The target is the ribosome-associated translation inhibitor RaiA from the Patescibacteria group: MKLESIKYTGIESSPALNEYVEEKIATLSKYVENFGTPRDIRVELEKTTHHHQTGPFFRAEANINIPGHFFRAEQTADDIYDAIDMLKNDLERQLSDYSDKLRTKKRDGGQEMKNMLNYDESVGE

The starting binder is a nanobody, numbered sequentially along its chain: QVQLVESGGGLVQAGGSLRLSCAASGFTVSTANMYWYRQAPGKEREWVAAILKSYGYTEYADSVKGRFTISRDNAKNTVYLQMNSLKPEDTAVYYCYVKLSSDYWGQGTQVTVSA

Backbone model:
């Protein structure tokens, strides 16, 4: 999975944040291995507007574009590193669910084709 | 018990500097996000600075950015607010704050900046 960009809004970029995002994104590569060529992921990190009484809040967003599908996740927290962790976990769940859906769809599609062609299958006829 | 004790406030001339301290007990400061707030007479309490548990990441309110620096000393379990280029508008009671299972506030320390 290829990190295309990190956009910073209301916070300054830093090597530490860049490395942390890259580290977390790298953990997602195993969920996209079978999607073909490297996927582009765009990340945004933002300090959001908040009431003066509550201190800063942070938003982390990611967009992953693959052939035929688009993933988006958004998470907020009072710690930017927590927001990034939650973002990674959300993306992990979405990618895993999609991979399982594709695997199930391919099996079901193949089975339906065989049944339709009256293949000599173990399924009772 | 969780306790926060601020110190270092006082009277200072405009353009001067002060360093506030927040001595913490009952928890380790490096494990929590730590905050400075301030409240001027007749105004709502406002956030000033934060230092996050993660990697010591810091953030500041726009009104103090470039003039104030939050830091921590893990060995002393203490958070600091270095205030430079002070203005009369910085006059307030300054509070240390942490959110753990509950909200904990220090007693506050008065900072008065004279013209």
């Amino acid at each position: 999975m290829k990190l295309e960009s990190i956009k910073y809004t209301g916070i300054e970029s830093s090597p530490a944040l860049n490395e942390y995002v890259e580290e977390k994104i790298a953990t997602l590569s195993k969920y996209v291995e079978n999607f073909g060529t490297p996927r582009d992921i765009r990340v945004e990190l933002e300090k959001t507007t908040h009431h003066h009484q509550t201190g800063p809040f942070f938003r982390a967003e990611a967009n992953i574009n693959i052939p035929g599908h688009f993933f988006r996740a958004e998470q907020t927290a009072d710690d930017i590193y927590d927001a990034i962790d939650m973002l990674k976990n959300d993306l992990e769940r979405q990618l895993s669910d999609y991979s399982d859906k594709l695997r199930t769809k391919k099996r079901d599609g193949g089975q339906e084709m065989k049944n339709m062609l009256n293949y000599d299958e173990s399924v009772g006829e | 018990q969780v306790q926060l004790v601020e110190s270092g406030g006082g009277l200072v001339q405009a353009g001067g500097s002060l360093r506030l301290s927040c001595a913490a007990s009952g928890f380790t400061v490096s494990t929590a996000n730590m905050y400075w707030y301030r409240q001027a007479p007749g105004k709502e309490r406002e956030w000033v600075a934060a230092i996050l548990k993660s990697y010591g990441y810091t953030e500041y309110a726009d009104s103090v950015k470039g003039r104030f620096t939050i830091s921590r000393d893990n060995a002393k379990n203490t958070v600091y607010l270095q205030m430079n280029s002070l203005k009369p508008e910085d006059t307030a009671v300054y509070y240390c704050y942490v959110k753990l299972s509950s909200d904990y506030w220090g007693q506050g320390t008065q900072v008065t900046v004279s013209a």

All structures and outcomes below are computed predictions, and no binding has been measured.

## Mutant 1

After Asn33Ile, Leu52Ile and Tyr57Phe, the binder is predicted to bind far more loosely than the parent sequence, meaning the best design so far. In the parent, Asn33 of CDR1 hydrogen-bonds to the backbone of target Asp78. In CDR2, Leu52 rests on target Phe58 and Asp79, and Tyr57 on Leu17, Phe58, Ile80 and Tyr81. Isoleucine cannot make asparagine's hydrogen bond, but with no reliable complex predicted, no single change can be blamed.

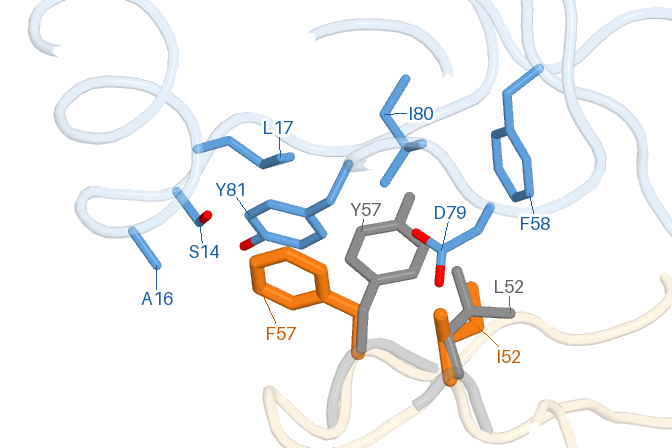
Tyr57Phe and Leu52Ile are overlaid on the parent's pose near target Leu17, Phe58, Asp79 and Tyr81, with old side chains gray, new ones orange and target residues blue. Dashes in these pictures mark polar contacts in a single prediction; the text follows the consensus of the predictions, so the two can differ.

## Mutant 2

Set against the parent sequence, Glu59Asp is predicted to be inferior in binding. The shorter CDR2 side chain keeps its salt bridge to target Lys47 but no longer reaches Phe58. Binder Tyr35 and Tyr37 also lose contacts, and Tyr57 trades target Ile80 for Ile11. Length seems to matter here as well as charge.

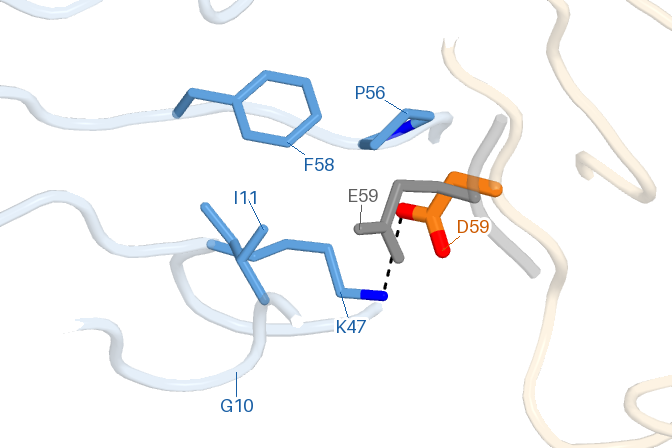
Glu59Asp is shown beside target Lys47 and Phe58.

## Mutant 3

The predicted binding outlook for Leu52Ala with Tyr55Arg is very negative. Alanine removes most of the side chain lying on target Phe58 and Asp79, while arginine replaces a CDR2 ring that touches target Tyr20 and Tyr81. The model cannot place the binder with confidence, and either change could be responsible.

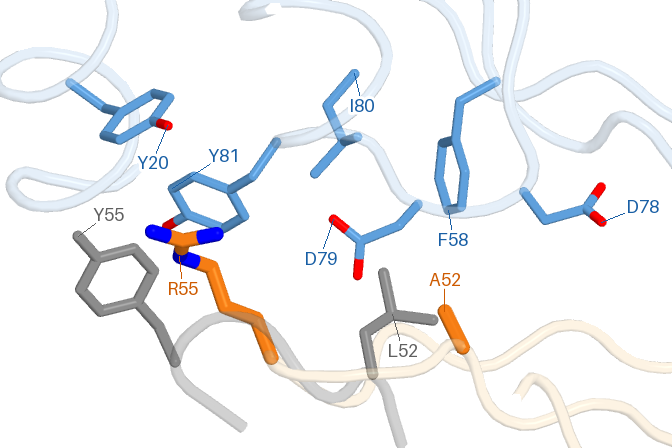
Tyr55Arg and Leu52Ala are shown with target Tyr20, Phe58, Asp79 and Tyr81.

## Mutant 4

Ser54Thr is predicted to be unfavorable for binding. This CDR2 position still touches target Tyr81 but loses its hydrogen bond to Asp79. Binder Tyr55 also leaves target Tyr20, although Tyr57 picks up Ile11. Threonine retains a hydroxyl, so its added methyl may hinder the geometry that the bond needs.

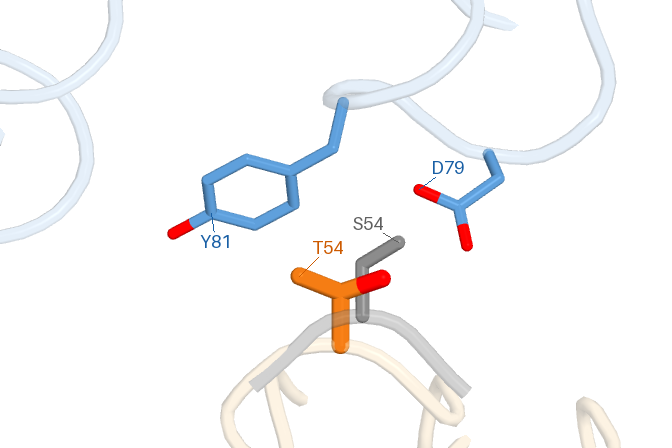
Ser54Thr is shown beside target Asp79 and Tyr81.

## Mutant 5

The modelled effect of Ala50Tyr, Tyr55Arg and Tyr57Met on binding is detrimental. Tyr50 in CDR2 adds target Phe58 to alanine's contact with Pro56, but Arg55 keeps only Tyr81 and Met57 only Ile80. Binder Glu59 packs less, and framework Tyr60 loses its backbone hydrogen bond to target Lys47. Together these losses may outweigh the gain.

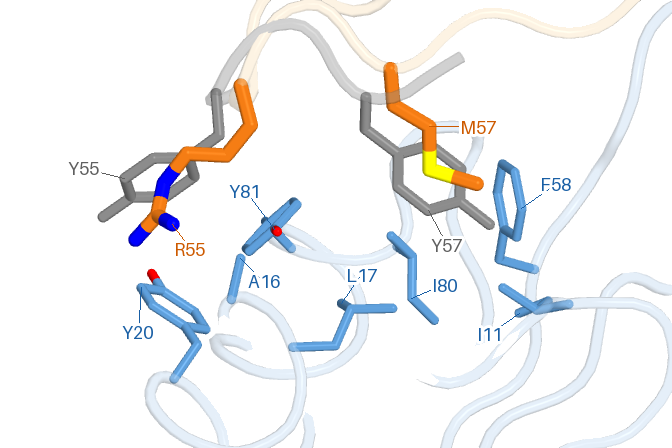
Tyr57Met and Tyr55Arg are shown with target Leu17, Tyr20, Ile80 and Tyr81.

## Mutant 6

With Tyr35Arg and Tyr55Trp, the modelled binder appears to bind much less tightly. Arginine puts a charge where the CDR1 ring of Tyr35 lay on target Pro56, and tryptophan adds bulk beside target Tyr20 and Tyr81. No dependable pose emerges to distinguish their effects.

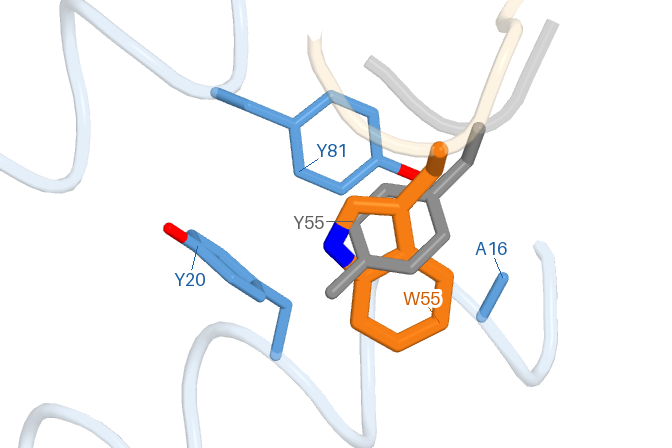
Tyr55Trp is shown near target Ala16, Tyr20 and Tyr81.

## Mutant 7

After Tyr35Leu, Ser54Lys and Tyr57Ile, the binder is expected to bind far more loosely. The changes remove the rings facing target Pro56 and the patch around Ile80, along with the hydroxyl bonded to Asp79. Lysine could in principle pair with that aspartate, but no credible complex forms in the model.

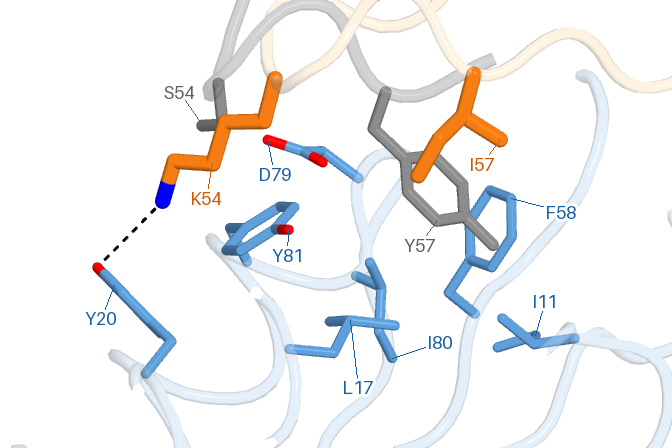
Ser54Lys and Tyr57Ile are shown with target Phe58, Asp79, Ile80 and Tyr81.

## Mutant 8

Compared with the parent sequence, Leu52Pro is predicted to bind far worse. This change alone leaves the binder without a well-defined pose. Proline lacks leucine's reach toward target Phe58 and Asp79 and restricts the backbone, so it may disturb both the packing and the shape of CDR2.

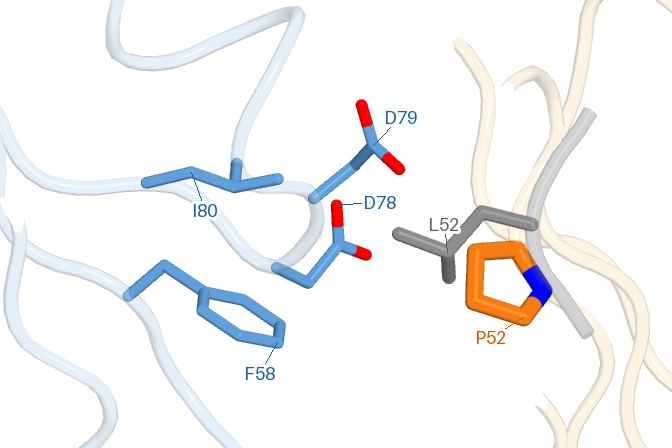
Leu52Pro is shown beside target Phe58 and Asp79.

## Mutant 9

For Ser54Asn, the computed binding outlook is neutral. Asparagine preserves the hydrogen bond to target Asp79 and the contact with Tyr81, and adds a hydrogen bond to Asp82. A small donor seems to suit this acidic patch, but the extra bond brings no clear benefit, and serine stays.

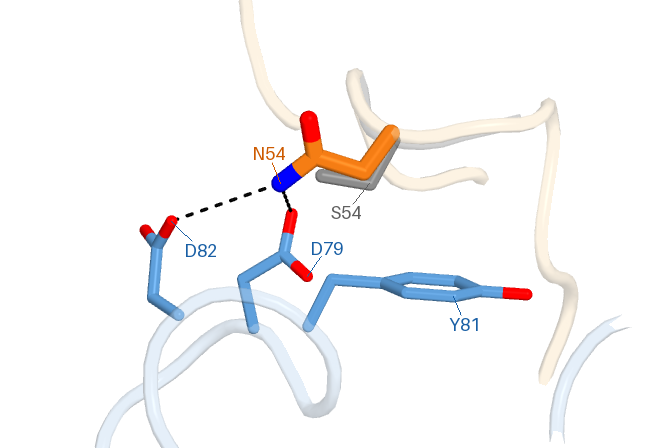
Ser54Asn is shown with target Asp79, Tyr81 and Asp82.

## Mutant 10

The combination of Asn33Glu, Leu52His and Lys53Tyr is predicted to be highly unfavorable for binding. It places a negative charge near target Asp78, makes position 52 polar, and removes the salt bridges from CDR2 Lys53 to target Asp79 and Asp82. A poorer charge match is plausible, though the pose is too uncertain to confirm it.

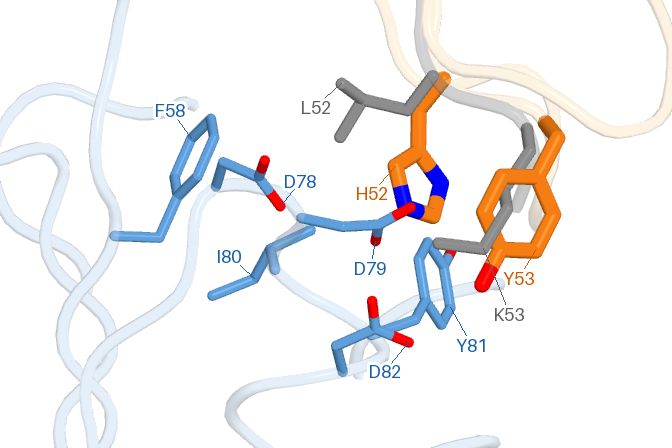
Leu52His and Lys53Tyr are overlaid on the parent's pose near target Phe58, Asp79 and Asp82.

## Mutant 11

The computed effect of Leu52Ala with Ser54Gly on binding is severely detrimental. Both changes strip away side chains that meet target Asp79, one by packing and the other by hydrogen bonding. Glycine may also loosen the loop, and the model finds no settled placement.

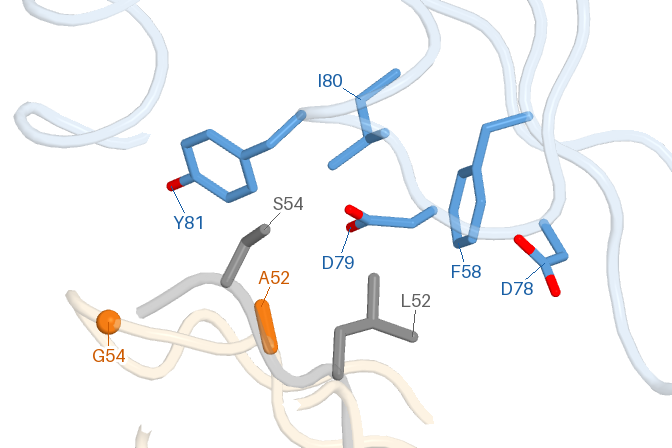
Leu52Ala and Ser54Gly are shown with target Phe58, Asp79 and Tyr81.

## Mutant 12

With Tyr35Arg and Tyr57Asn, the binder appears in the prediction to bind less tightly. Polar side chains replace the rings on target Pro56 and on Leu17, Phe58, Ile80 and Tyr81. They probably cover these largely nonpolar surfaces poorly, although the pose is unreliable.

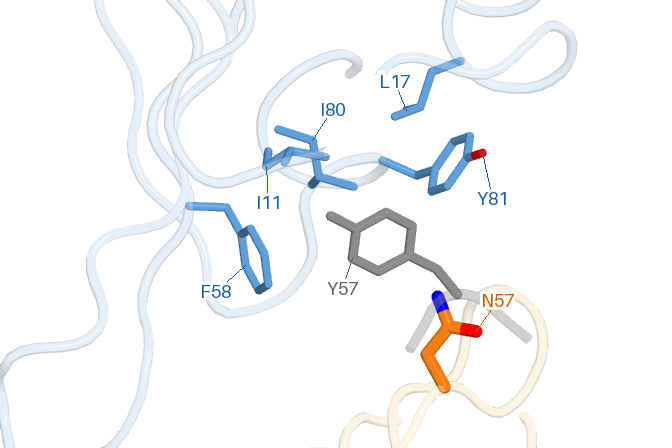
Tyr57Asn is shown near target Leu17, Phe58, Ile80 and Tyr81.

## Mutant 13

After Tyr55His, the binder is predicted to bind more tightly, and this mutant becomes the parent sequence. The smaller ring stays on target Tyr81 but gives up Tyr20, and binder Tyr60 loses its backbone hydrogen bond to target Lys47. These losses do not explain the gain, though they suggest that reaching Tyr20 is unnecessary.

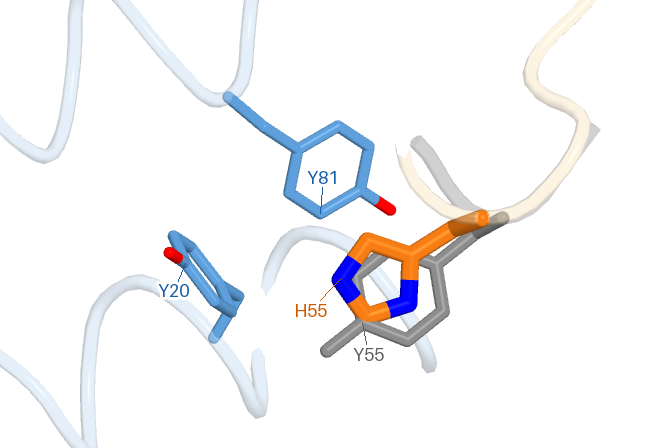
Tyr55His is shown beside target Tyr20 and Tyr81.

## Mutant 14

Set against the new parent sequence, the mutant with Tyr57His and Lys99Arg is superior in predicted binding, and both changes are carried forward. His57 keeps target Leu17, Ile80 and Tyr81 while releasing Phe58. In CDR3, where Lys99 made no lasting contact, Arg99 forms a salt bridge with target Asp78, and binder Tyr60 regains its bond to target Lys47. Arginine's longer reach may help, but neither change is tested alone.

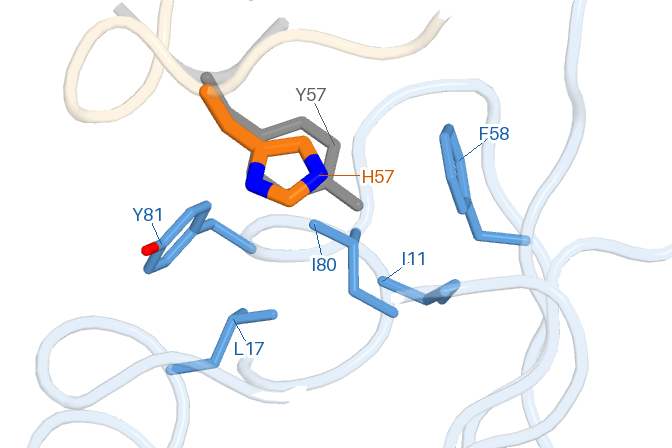
Tyr57His is shown with target Leu17, Phe58, Ile80 and Tyr81.

## Mutant 15

The modelled binding outlook for Leu52Phe with His55Phe is negative. Phe52 keeps leucine's partners, and Phe55 extends beyond target Tyr81 to Ala16 and Tyr20. However, hydrogen bonds are lost between binder Asn33 and target Asp78, binder Tyr37 and target Gly55, and the binder Ser54 backbone and target Asp79. The added bulk may push these polar partners out of alignment.

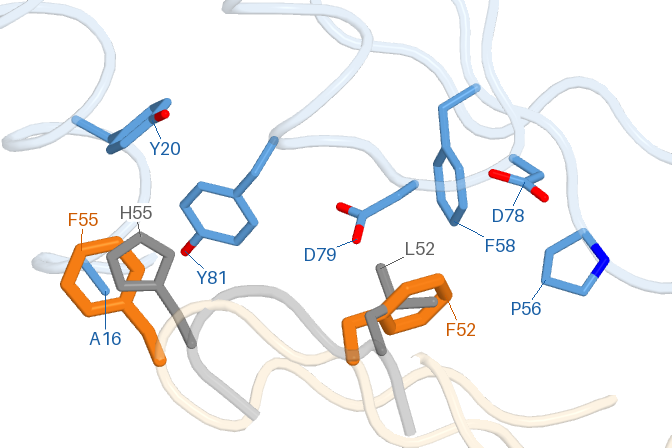
Leu52Phe and His55Phe are shown with target Tyr20, Phe58, Asp79 and Tyr81.

## Mutant 16

Tyr35Gln is predicted to be strongly unfavorable for binding. Tyrosine lies against target Pro56, whereas glutamine makes no stable contact and the binder shifts position. Aromatic rings stack well on proline, and this contact may help set the binder's orientation.

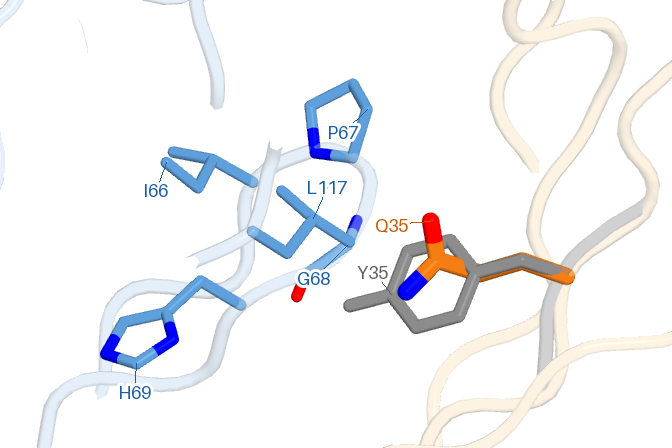
Tyr35Gln is shown with the parent binder overlaid on the mutant's pose, near target Ile66, Pro67, Gly68 and His69.

## Mutant 17

The predicted effect of Tyr35Leu with Ser54Asp on binding is very detrimental, and no trustworthy pose results. Leucine offers target Pro56 no flat ring, while aspartate replaces a hydrogen-bond donor with a negative charge beside target Asp79. Lost stacking, repulsion or both could account for the result.

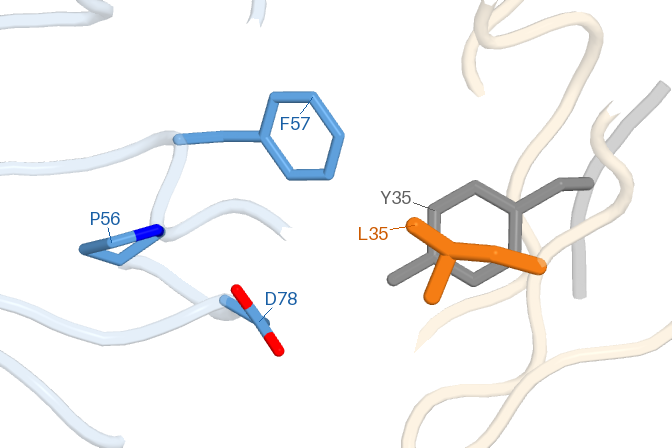
Tyr35Leu is shown near target Pro56, Phe57 and Asp78.

## Mutant 18

With Tyr35Pro, the modelled binder appears to bind much less tightly. The contact with target Pro56 disappears and nothing replaces it. Proline may also distort the binder's strand, but the similar result with glutamine points to the missing tyrosine as a shared cause.

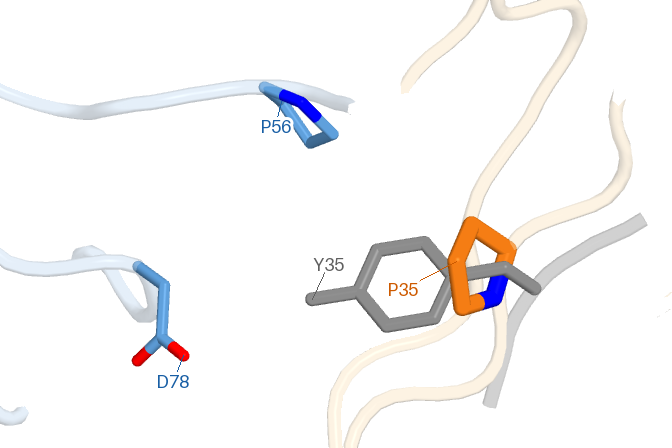
Tyr35Pro is shown beside target Pro56 and Asp78.

## Mutant 19

After Ala50Val, Ser101Gly and Ser102Gly, the binder is expected to bind more tightly, and all three changes are kept. Val50 only grazes target Pro56, on which alanine packed, and CDR3 positions 101 and 102 make no persistent target contact before or after. The contacts leave the gain unexplained, though glycine might let CDR3 settle differently.

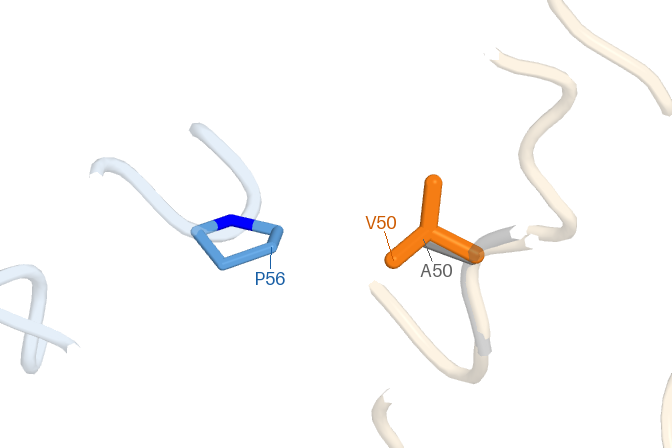
Ala50Val is shown beside target Pro56.

## The final design

The best design overall carries Ala50Val, Tyr55His, Tyr57His, Lys99Arg, Ser101Gly and Ser102Gly: QVQLVESGGGLVQAGGSLRLSCAASGFTVSTANMYWYRQAPGKEREWVAVILKSHGHTEYADSVKGRFTISRDNAKNTVYLQMNSLKPEDTAVYYCYVRLGGDYWGQGTQVTVSA

Its interface is modelled with confidence, and its predicted binding is far better than that of the starting nanobody.

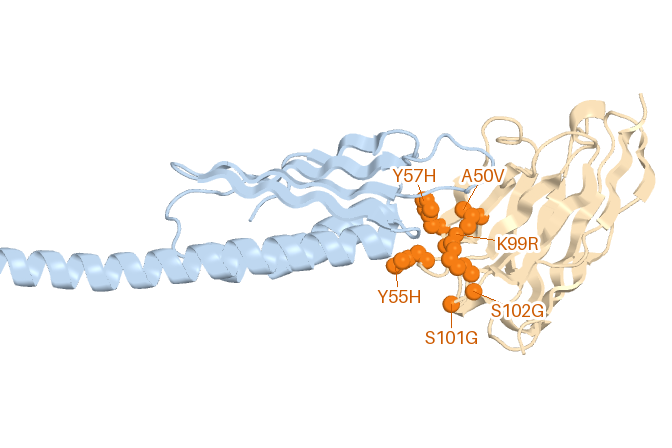
The final complex is shown with the target pale blue, the binder pale orange and the changed side chains as orange spheres.

## What RaiA asks of a binder

The predictions favor positive charges and hydrogen-bond donors facing the target's acidic patch. Binder Arg99 and Asn33 meet Asp78, Lys53 pairs with Asp79 and Asp82, and serine or asparagine at 54 bonds to Asp79. Target Lys47 takes the opposite charge from binder position 59, where glutamate does better than aspartate, and also bonds to the Tyr60 backbone.

Beside target Tyr81, compact histidine rings are favored at binder positions 55 and 57, although only the change at 55 is tested alone. Leu52 covers target Phe58 and Asp79, and every mutant replacing it fares worse. The same holds for binder Tyr35, even though its contact with Pro56 is not evident in the final model. The framework completes the interface, with Trp47 on target Gly55 and Pro56, and Tyr37 and Glu44 hydrogen-bonded to target Thr54 and Gln53.

The predictions argue against replacing Tyr35, placing proline at 52 or threonine at 54, and shortening Glu59. Less certainly, since these changes come in combinations, they also discourage acidic residues facing the target's aspartates and added bulk at 52 and 55.